The starting design is an antibody Fv set against a largely helical site on CotJB, a protein from Thermoactinomycetaceae.

Target: MNPNDYRLLGELQTVDFLLSELQFHLNSHPEDSRAQAQQEEVHQLRRNLKREYDKCIHLLHSAQEQLSMKIDPKDIL

Starting design: VH: EVQLVESGGGLVQPDGSLRLSCAVSGYIFSGYFRYNWIRQTPGKGLEWVASVDGGGSTSYNPSVKGRITISRDGSKNTFYLQMNSLRAEDTAVYYCAKSPLLRFFREYYVWGQGTLVTVSS VL: DIQLTQSPSSLSASVGDRVTITCRASKSISEGFTTYLNWYQQKPGRAPKLLIYAASNLQSGVPSRFSGSGSGTDFTLTISSLQPEDFATYYCQQTFSDPPTFGQGTKVEIK

Predicted complex (target, then binder):
């Protein structure tokens, strides 16, 4: 696993802490339009991060599957 | 809604000084974001100048070494670009821009409208 | 510093055309599965607007006719069917190493 993949996970966790802080504030101040707008901004940042993280994980799983492949069951004669 | 507003541009003489401001609107100004100054000229195009992150760590383009300082105020809702010993090549439109905390992407996903700095004799 | 070279410097195309812009980095800007290239659109008198991040990911709110591809040193921005509002200058940017740098731009003119 590349060190950048661990950093992406760490950044997702950091963004999740920020979202929790915003939601805690909004639970008590649901009318705070600045906090609402920033919550949506940070949600979009999280979606962008998650997309890149999932792409990296998918590519890693595909590479591991190709490396561990020995015999395709469908090739039995 | 406008998130970043630059101000402080104008006409200045060579070897003069100027301070640009970027007003940031948002509930949490905080260390979850990185703030950047980017300048644009017809000849050199877009050029990164300086950045400050939420921890107060700063970074600078070597091309502005020793002449330019980025800083934040105590409220952390405004950051500044102090420019000294100005030269003709510093003439540009200066933008402030916001990037996410992520060091790998650094995409500038919010920009101000820009402020013009003109250095002329 | 990593230099980014865009081509062409300018182009003229008709509404509905497929447009391809290239960006070449002076050294690889990919590490692991991540590529540190962003694309921006700038219309006259306005600030740049983010289109694509990490070479191929479409920014929220950007029309799906825009796409990006490439890895290593060679990258493309494609507009599948050019619209009148796509008249602009397009810039690539690397964030792999400091200083972050931009390409010289590609001006797209509508015939």
């Amino acid at each position: 696993m590349n060190p950048n993949d661990y950093r992406l996970l760490g950044e997702l966790q950091t963004v999740d802490f920020l979202l929790s802080e915003l939601q805690f504030h909004l639970n008590s101040h649901p009318e705070d339009s600045r906090a609402q707008a920033q919550q949506e901004e940070v949600h979009q940042l999280r979606r962008n991060l998650k997309r890149e993280y999932d792409k990296c994980i998918h590519l890693l799983h595909s590479a591991q599957e190709q490396l561990s492949m020995k015999i395709d069951p469908k090739d039995i004669l | 809604e406008v998130q970043l507003v630059e101000s402080g541009g104008g006409l200045v003489q060579p070897d003069g000084s100027l301070r640009l401001s970027c007003a940031v609107s948002g509930y949490i100004f905080s260390g979850y974001f990185r703030y950047n100054w980017i300048r644009q000229t017809p000849g050199k195009g877009l050029e990164w100048v300086a950045s400050v992150d939420g921890g107060g760590s700063t970074s600078y383009n070597p091309s502005v070494k020793g002449r330019i300082t980025i800083s934040r105020d105590g409220s952390k809702n405004t950051f500044y670009l102090q420019m000294n010993s100005l030269r003709a090549e510093d003439t540009a439109v200066y933008y402030c821009a916001k990037s996410p905390l992520l060091r790998f992407f650094r995409e500038y996903y919010v920009w101000g409208q820009g402020t013009l700095v003109t250095v002329s004799s | 510093d990593i230099q980014l070279t865009q081509s062409p410097s300018s182009l003229s195309a008709s509404v509905g055309d497929r447009v391809t812009i290239t960006c070449r980095a002076s050294k690889s800007i990919s590490e692991g599965f991540t590529t540190y290239l962003n694309w921006y659109q700038q219309k006259p008198g306005r600030a740049p607007k983010l289109l694509i991040y990490a070479a191929s990911n479409l920014q929220s709110g950007v029309p799906s006719r825009f796409s990006g591809s490439g890895s290593g040193t060679d990258f493309t921005l494609t507009i599948s069917s050019l619209q009148p509002e796509d008249f602009a200058t397009y810039y690539c940017q690397q964030t792999f190493s400091d200083p972050p740098t931009f390409g010289q731009g590609t001006k797209v003119e509508i015939k």

Residues are numbered sequentially along each chain. The first heavy-chain loop rests on target Leu18, Leu22 and His25, while the third stretches from target Arg7 to Glu41 and Leu45. The light chain hydrogen-bonds to target Asn48, Glu52 and Lys55.

All structures and outcomes here come from computation rather than measurement. Each round alters the incumbent, the best design so far.

## Round 1

Q: Would dropping heavy-chain Tyr109→Leu with light-chain Tyr53→Trp mean missing a better binder?

A: No, predicted binding declines. Tyr109 hydrogen-bonds to target Glu41 and lies against Leu45; leucine keeps no steady contact. Trp53 touches target Asn48 and Glu52 but loses tyrosine's hydrogen bond to Asn48. Either missing hydroxyl could matter.

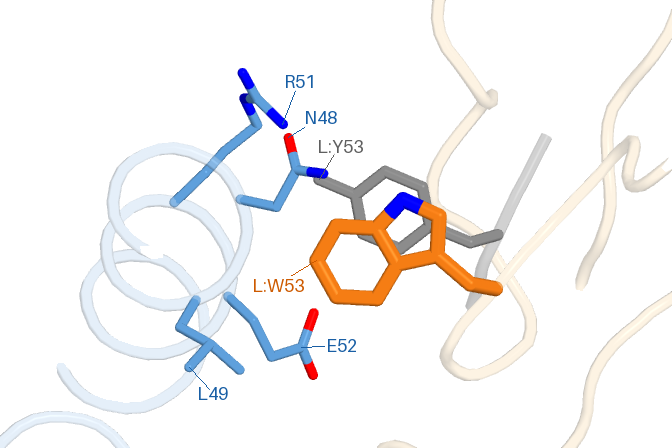
Light-chain Tyr53→Trp near target Asn48 and Glu52, with the old side chain gray, the new one orange and target residues blue. Dashes in these pictures mark polar contacts in a single prediction; some don't hold up in repeat predictions, and the text doesn't count them.

## Round 2

Q: With heavy-chain Leu102→Lys and Glu107→Tyr, would the binder lose grip?

A: No, its predicted grip tightens, and this pair enters the incumbent. Glu107 only grazes target Asn48, whereas tyrosine hydrogen-bonds to it and covers Leu45. Lys102 rests on target Glu11 as leucine does, now offering a complementary charge. The new tyrosine contacts are a plausible cause, though neither substitution is tested alone.

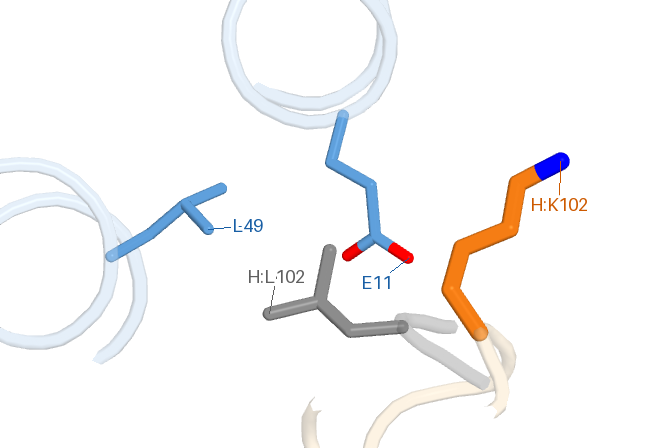
Heavy-chain Leu102→Lys beside target Glu11 and Leu49.

## Round 3

Q: What consequence does heavy-chain Tyr107→Phe with light-chain Tyr53→Arg have for binding?

A: Predicted binding becomes far weaker, and the model cannot place the binder reliably. Both tyrosines hydrogen-bond to target Asn48 in the incumbent. Phenylalanine lacks the hydroxyl, and arginine brings positive charge toward target Arg51, so either may upset this patch.

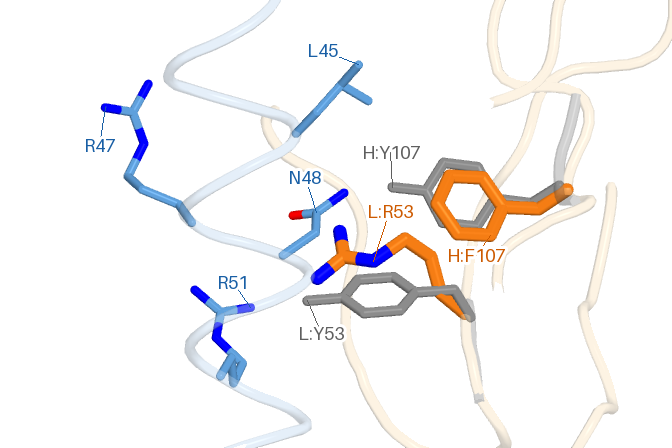
Light-chain Tyr53→Arg and heavy-chain Tyr107→Phe, overlaid on the incumbent's pose near target Leu45, Asn48 and Arg51.

## Round 4

Q: If we set aside heavy-chain Tyr32→Glu with light-chain Tyr53→Leu, do we miss a better binder?

A: No, predicted binding falls sharply, leaving no trustworthy pose. Tyr32 covers target Thr14, Val15, Leu18 and Leu45, a mostly nonpolar surface that probably suits a carboxylate poorly. Leu53, meanwhile, cannot reproduce tyrosine's hydrogen bonding to target Asn48.

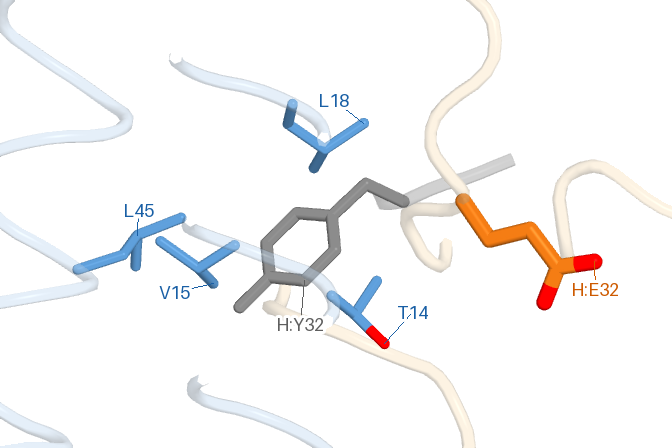
Heavy-chain Tyr32→Glu with target Thr14, Val15, Leu18 and Leu45.

## Round 5

Q: Would heavy-chain Gly26→Ser with light-chain Phe33→Trp loosen the binder's grip?

A: No, the predicted grip stays about the same, so the incumbent stands. Ser26, like glycine, only brushes target Arg34. Trp33 keeps phenylalanine's contact with target Cys56 and Leu59 but not Leu60, so the larger ring seems to add little.

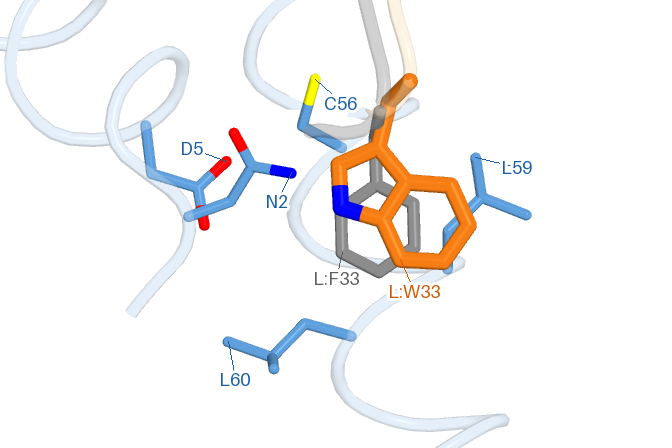
Light-chain Phe33→Trp near target Cys56, Leu59 and Leu60.

## Round 6

Q: How do heavy-chain Phe29→Trp and light-chain Leu58→Tyr affect binding?

A: Predicted binding hardly changes, and neither is kept. Trp29 gives up phenylalanine's contacts with target Leu18, Glu21 and Gln38, but heavy-chain Ile28 picks up target Leu22 and Gln38, perhaps compensating. Light-chain position 58 bonds to target Arg51 through its backbone, which either residue can supply.

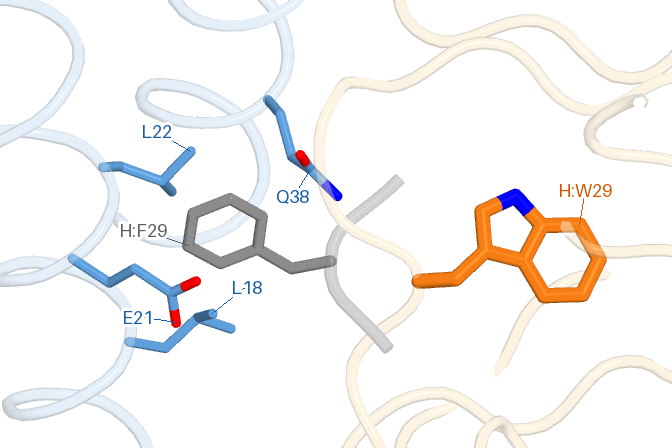
Heavy-chain Phe29→Trp with target Leu18, Glu21, Leu22 and Gln38.

## Round 7

Q: Would discarding heavy-chain Phe105→Leu with Tyr109→Asp cost us a better binder?

A: No, predicted binding is far weaker. Asp109 replaces a hydrogen bond to target Glu41 with a nearby like charge and abandons Leu45. Leu105 keeps target Leu49 and touches Asn48, but loses Leu8 and Glu52. Repulsion is a likely contributor, though the pair is not separated.

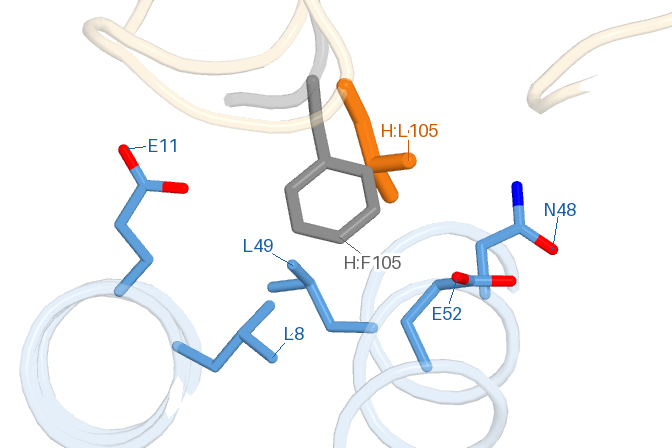
Heavy-chain Phe105→Leu among target Leu8, Asn48, Leu49 and Glu52.

## Round 8

Q: If the heavy chain carried Tyr32→Asp and Tyr109→Gly, would it lose grip?

A: Yes, the predicted grip loosens drastically, and no dependable pose emerges. Both tyrosines lie against target Leu45 in the incumbent. Aspartate offers charge where Tyr32 covers nonpolar surface, and glycine has no side chain to reach target Glu41; both plausibly hurt.

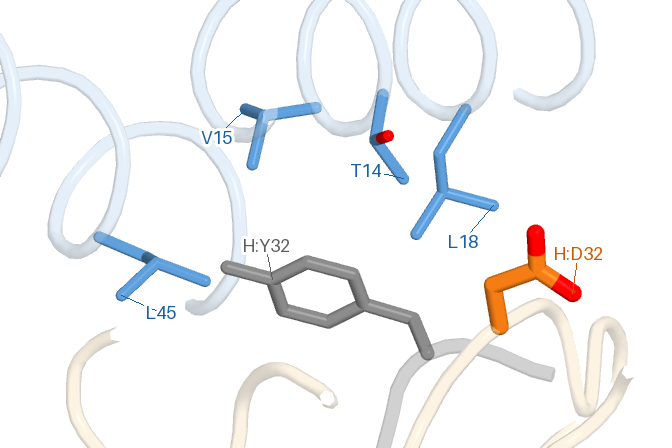
Heavy-chain Tyr32→Asp beside target Thr14, Val15, Leu18 and Leu45.

## Round 9

Q: What do heavy-chain Lys98→Arg and Lys102→Arg do to binding?

A: Predicted binding becomes weaker. Arg98 preserves the salt bridge to target Glu41, and Arg102 still rests on Glu11. Light-chain Glu31 slips off target Asn4, but the contacts do not clearly explain the decline.

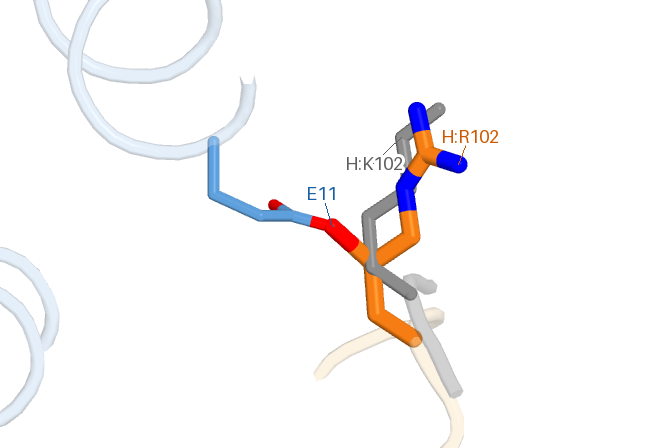
Heavy-chain Lys102→Arg next to target Glu11.

## Round 10

Q: Would leaving out heavy-chain Ile28→Ser with Phe33→Lys mean overlooking a better binder?

A: No, predicted binding drops steeply, and the binder's placement becomes uncertain. Ile28 scarcely reaches target Gln38, while Phe33 lies against Gln38 and Glu41. Losing that ring may matter more, even though lysine could in principle pair with the glutamate.

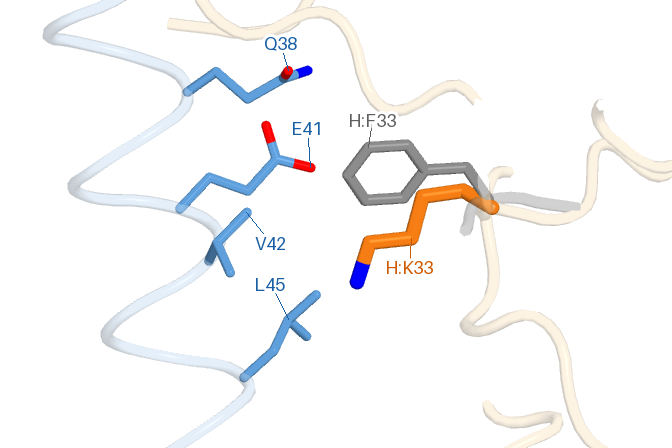
Heavy-chain Phe33→Lys, overlaid on the incumbent's pose near target Gln38, Glu41, Val42 and Leu45.

## Round 11

Q: Would a variant with heavy-chain Lys98→Arg and Lys102→Tyr lose grip?

A: No, its predicted grip is about the same, and the incumbent remains. Arg98 again pairs with target Glu41. Tyr102 keeps target Glu11, adds Val15 and Leu49, and hydrogen-bonds to the Leu45 backbone. Only position 102 differs from round 9, so tyrosine fares better than arginine in this background, suggesting that positive charge there is dispensable.

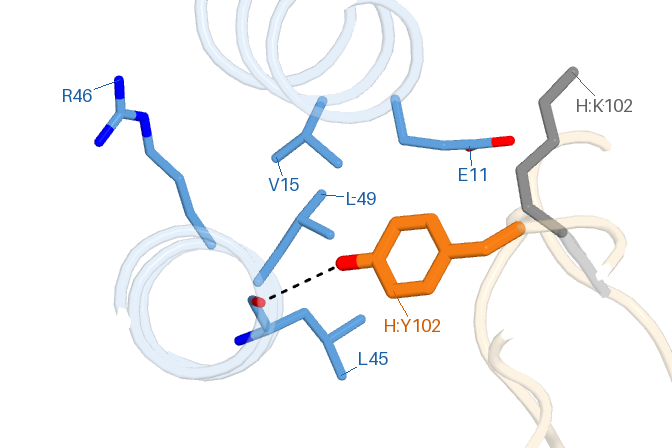
Heavy-chain Lys102→Tyr among target Glu11, Val15, Leu45 and Leu49.

## Round 12

Q: What follows for binding from heavy-chain Gly26→Glu with light-chain Asn57→Ser?

A: Predicted binding becomes stronger, and both join the incumbent. Ser57 gives up asparagine's packing on target Arg51, keeps the hydrogen bond to Glu52 and adds one to Lys55; a small hydroxyl apparently fits between these charges. Glu26 turns a glancing contact with target Arg34 into a backbone hydrogen bond, and heavy-chain Tyr27 regains its bond to target His25. The credit cannot be divided.

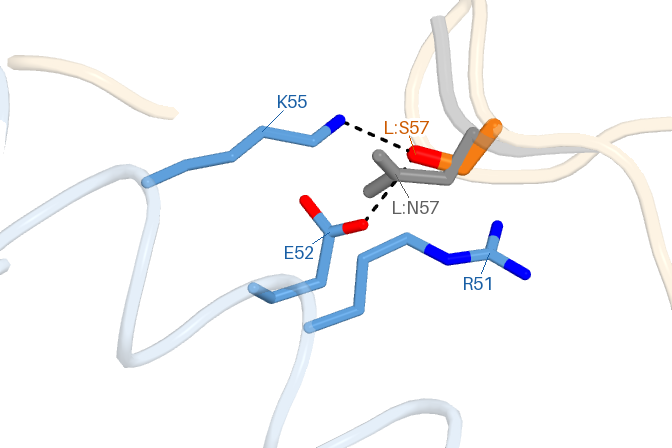
Light-chain Asn57→Ser with target Arg51, Glu52 and Lys55.

## Round 13

Q: If we drop heavy-chain Tyr27→Pro with Phe105→Pro, are we missing a better binder?

A: No, it is predicted to bind about the same, and the incumbent stays. Pro27 loses tyrosine's hydrogen bonds but still touches target Arg34, Ala35 and Gln38. Pro105 retains target Leu49 while releasing Asn48 and Glu52. Neither aromatic ring seems essential, which points toward Asp109 as the larger problem in round 7.

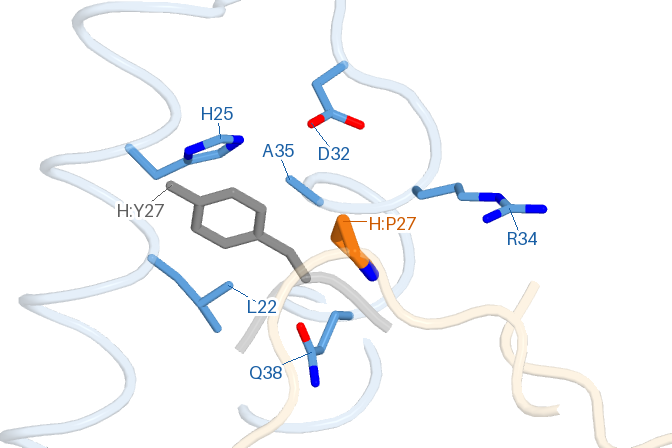
Heavy-chain Tyr27→Pro near target His25, Arg34, Ala35 and Gln38.

## Round 14

Q: Would heavy-chain Tyr107→Gly with light-chain Ala54→Val weaken the binder's hold?

A: Yes, the predicted hold is far looser. Gly107 loses tyrosine's packing on target Leu45 and its hydrogen bond to Asn48. Val54, like alanine, only skims target Glu52, so the missing tyrosine is the likelier cause.

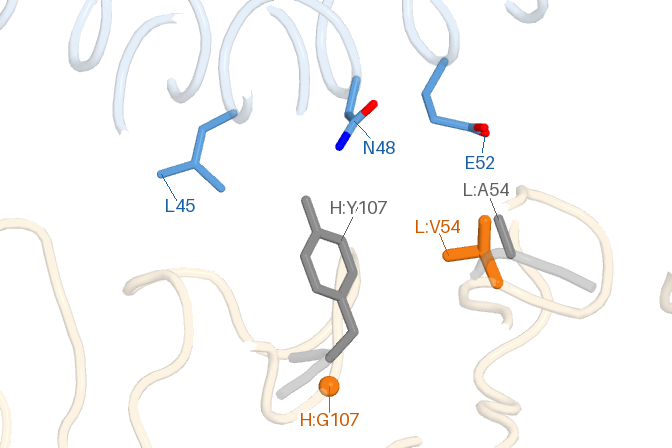
Heavy-chain Tyr107→Gly and light-chain Ala54→Val with target Leu45, Asn48 and Glu52.

## Round 15

Q: What effect do heavy-chain Ile28→Phe and Ser30→Asn have on binding?

A: Predicted binding is essentially unchanged, so neither is carried forward. Phe28 keeps isoleucine's contacts with target Glu21, Leu22 and Gln38 and adds Leu18, which position 30 touches as either serine or asparagine. Heavy-chain Glu26 approaches the like-charged target Glu41, possibly offsetting the extra packing.

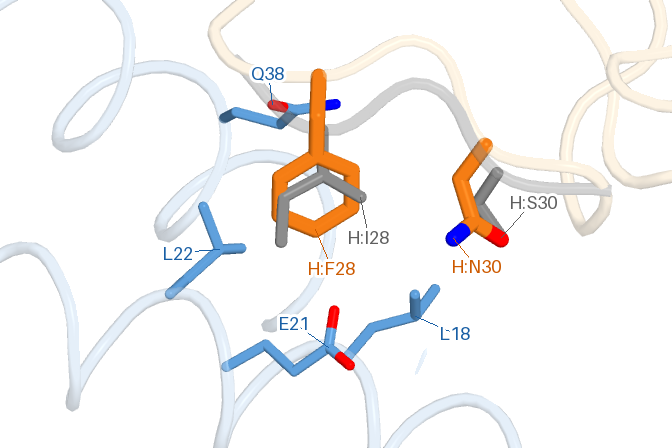
Heavy-chain Ile28→Phe and Ser30→Asn beside target Leu18, Glu21, Leu22 and Gln38.

## Round 16

Q: Would passing over heavy-chain Tyr32→Val with light-chain Ser57→Asn mean missing a better binder?

A: No, predicted binding declines. Val32 still touches target Thr14 and Val15 but loses Glu11, to which Tyr32 hydrogen-bonds in this incumbent. Asn57 regains target Arg51 but forfeits the bond to Lys55. Either lost hydrogen bond could contribute.

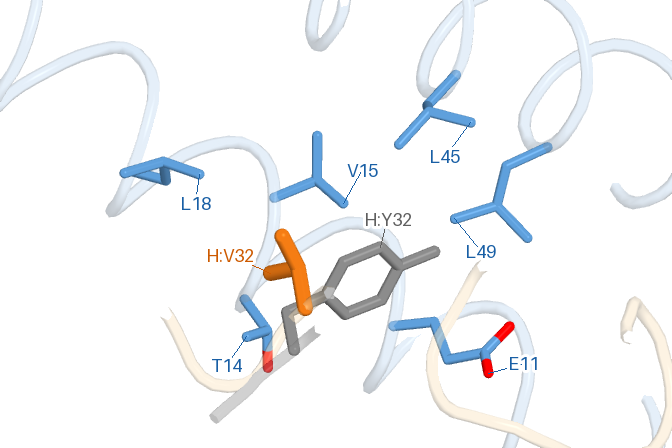
Heavy-chain Tyr32→Val near target Glu11, Thr14 and Val15.

## What the target wants

The best design is the round 12 incumbent, carrying heavy-chain Gly26→Glu, Leu102→Lys and Glu107→Tyr with light-chain Asn57→Ser. It is predicted to bind far better than the starting design, with moderate confidence in the modelled interface.

Final design: VH: EVQLVESGGGLVQPDGSLRLSCAVSEYIFSGYFRYNWIRQTPGKGLEWVASVDGGGSTSYNPSVKGRITISRDGSKNTFYLQMNSLRAEDTAVYYCAKSPLKRFFRYYYVWGQGTLVTVSS VL: DIQLTQSPSSLSASVGDRVTITCRASKSISEGFTTYLNWYQQKPGRAPKLLIYAASSLQSGVPSRFSGSGSGTDFTLTISSLQPEDFATYYCQQTFSDPPTFGQGTKVEIK

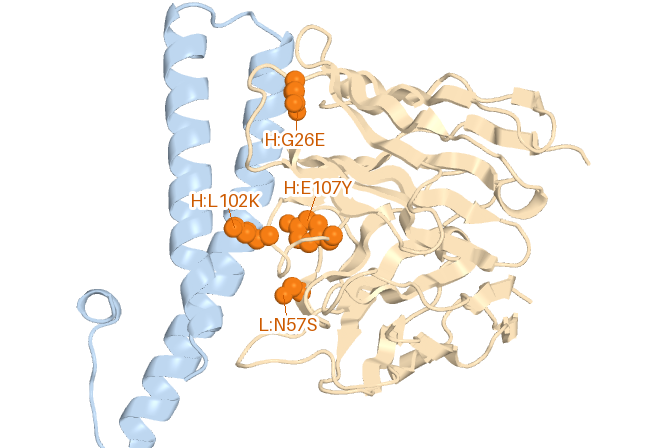
The final complex, with the target pale blue, the binder pale orange and side chains that differ from the start as orange spheres.

The predictions favor tyrosines that both pack and hydrogen-bond: heavy-chain Tyr107 and light-chain Tyr53 at target Asn48, heavy-chain Tyr109 at target Glu41 and Leu45, and heavy-chain Tyr32 at target Glu11, Thr14 and Val15. Every variant replacing one of these fares worse, although always alongside another substitution.

Around them, the modelled interface favors a positive heavy-chain residue 98 and an aromatic heavy-chain residue 33 at target Glu41, plus a small polar light-chain residue 57 between target Glu52 and Lys55. Heavy-chain positions 27, 29 and 105 appear more forgiving, and larger rings at heavy-chain 28 or light-chain 33 bring no predicted gain.

The predictions argue against acidic residues at heavy-chain 32 or 109, glycine at heavy-chain 107 or 109, and arginines at heavy-chain 98 and 102 together.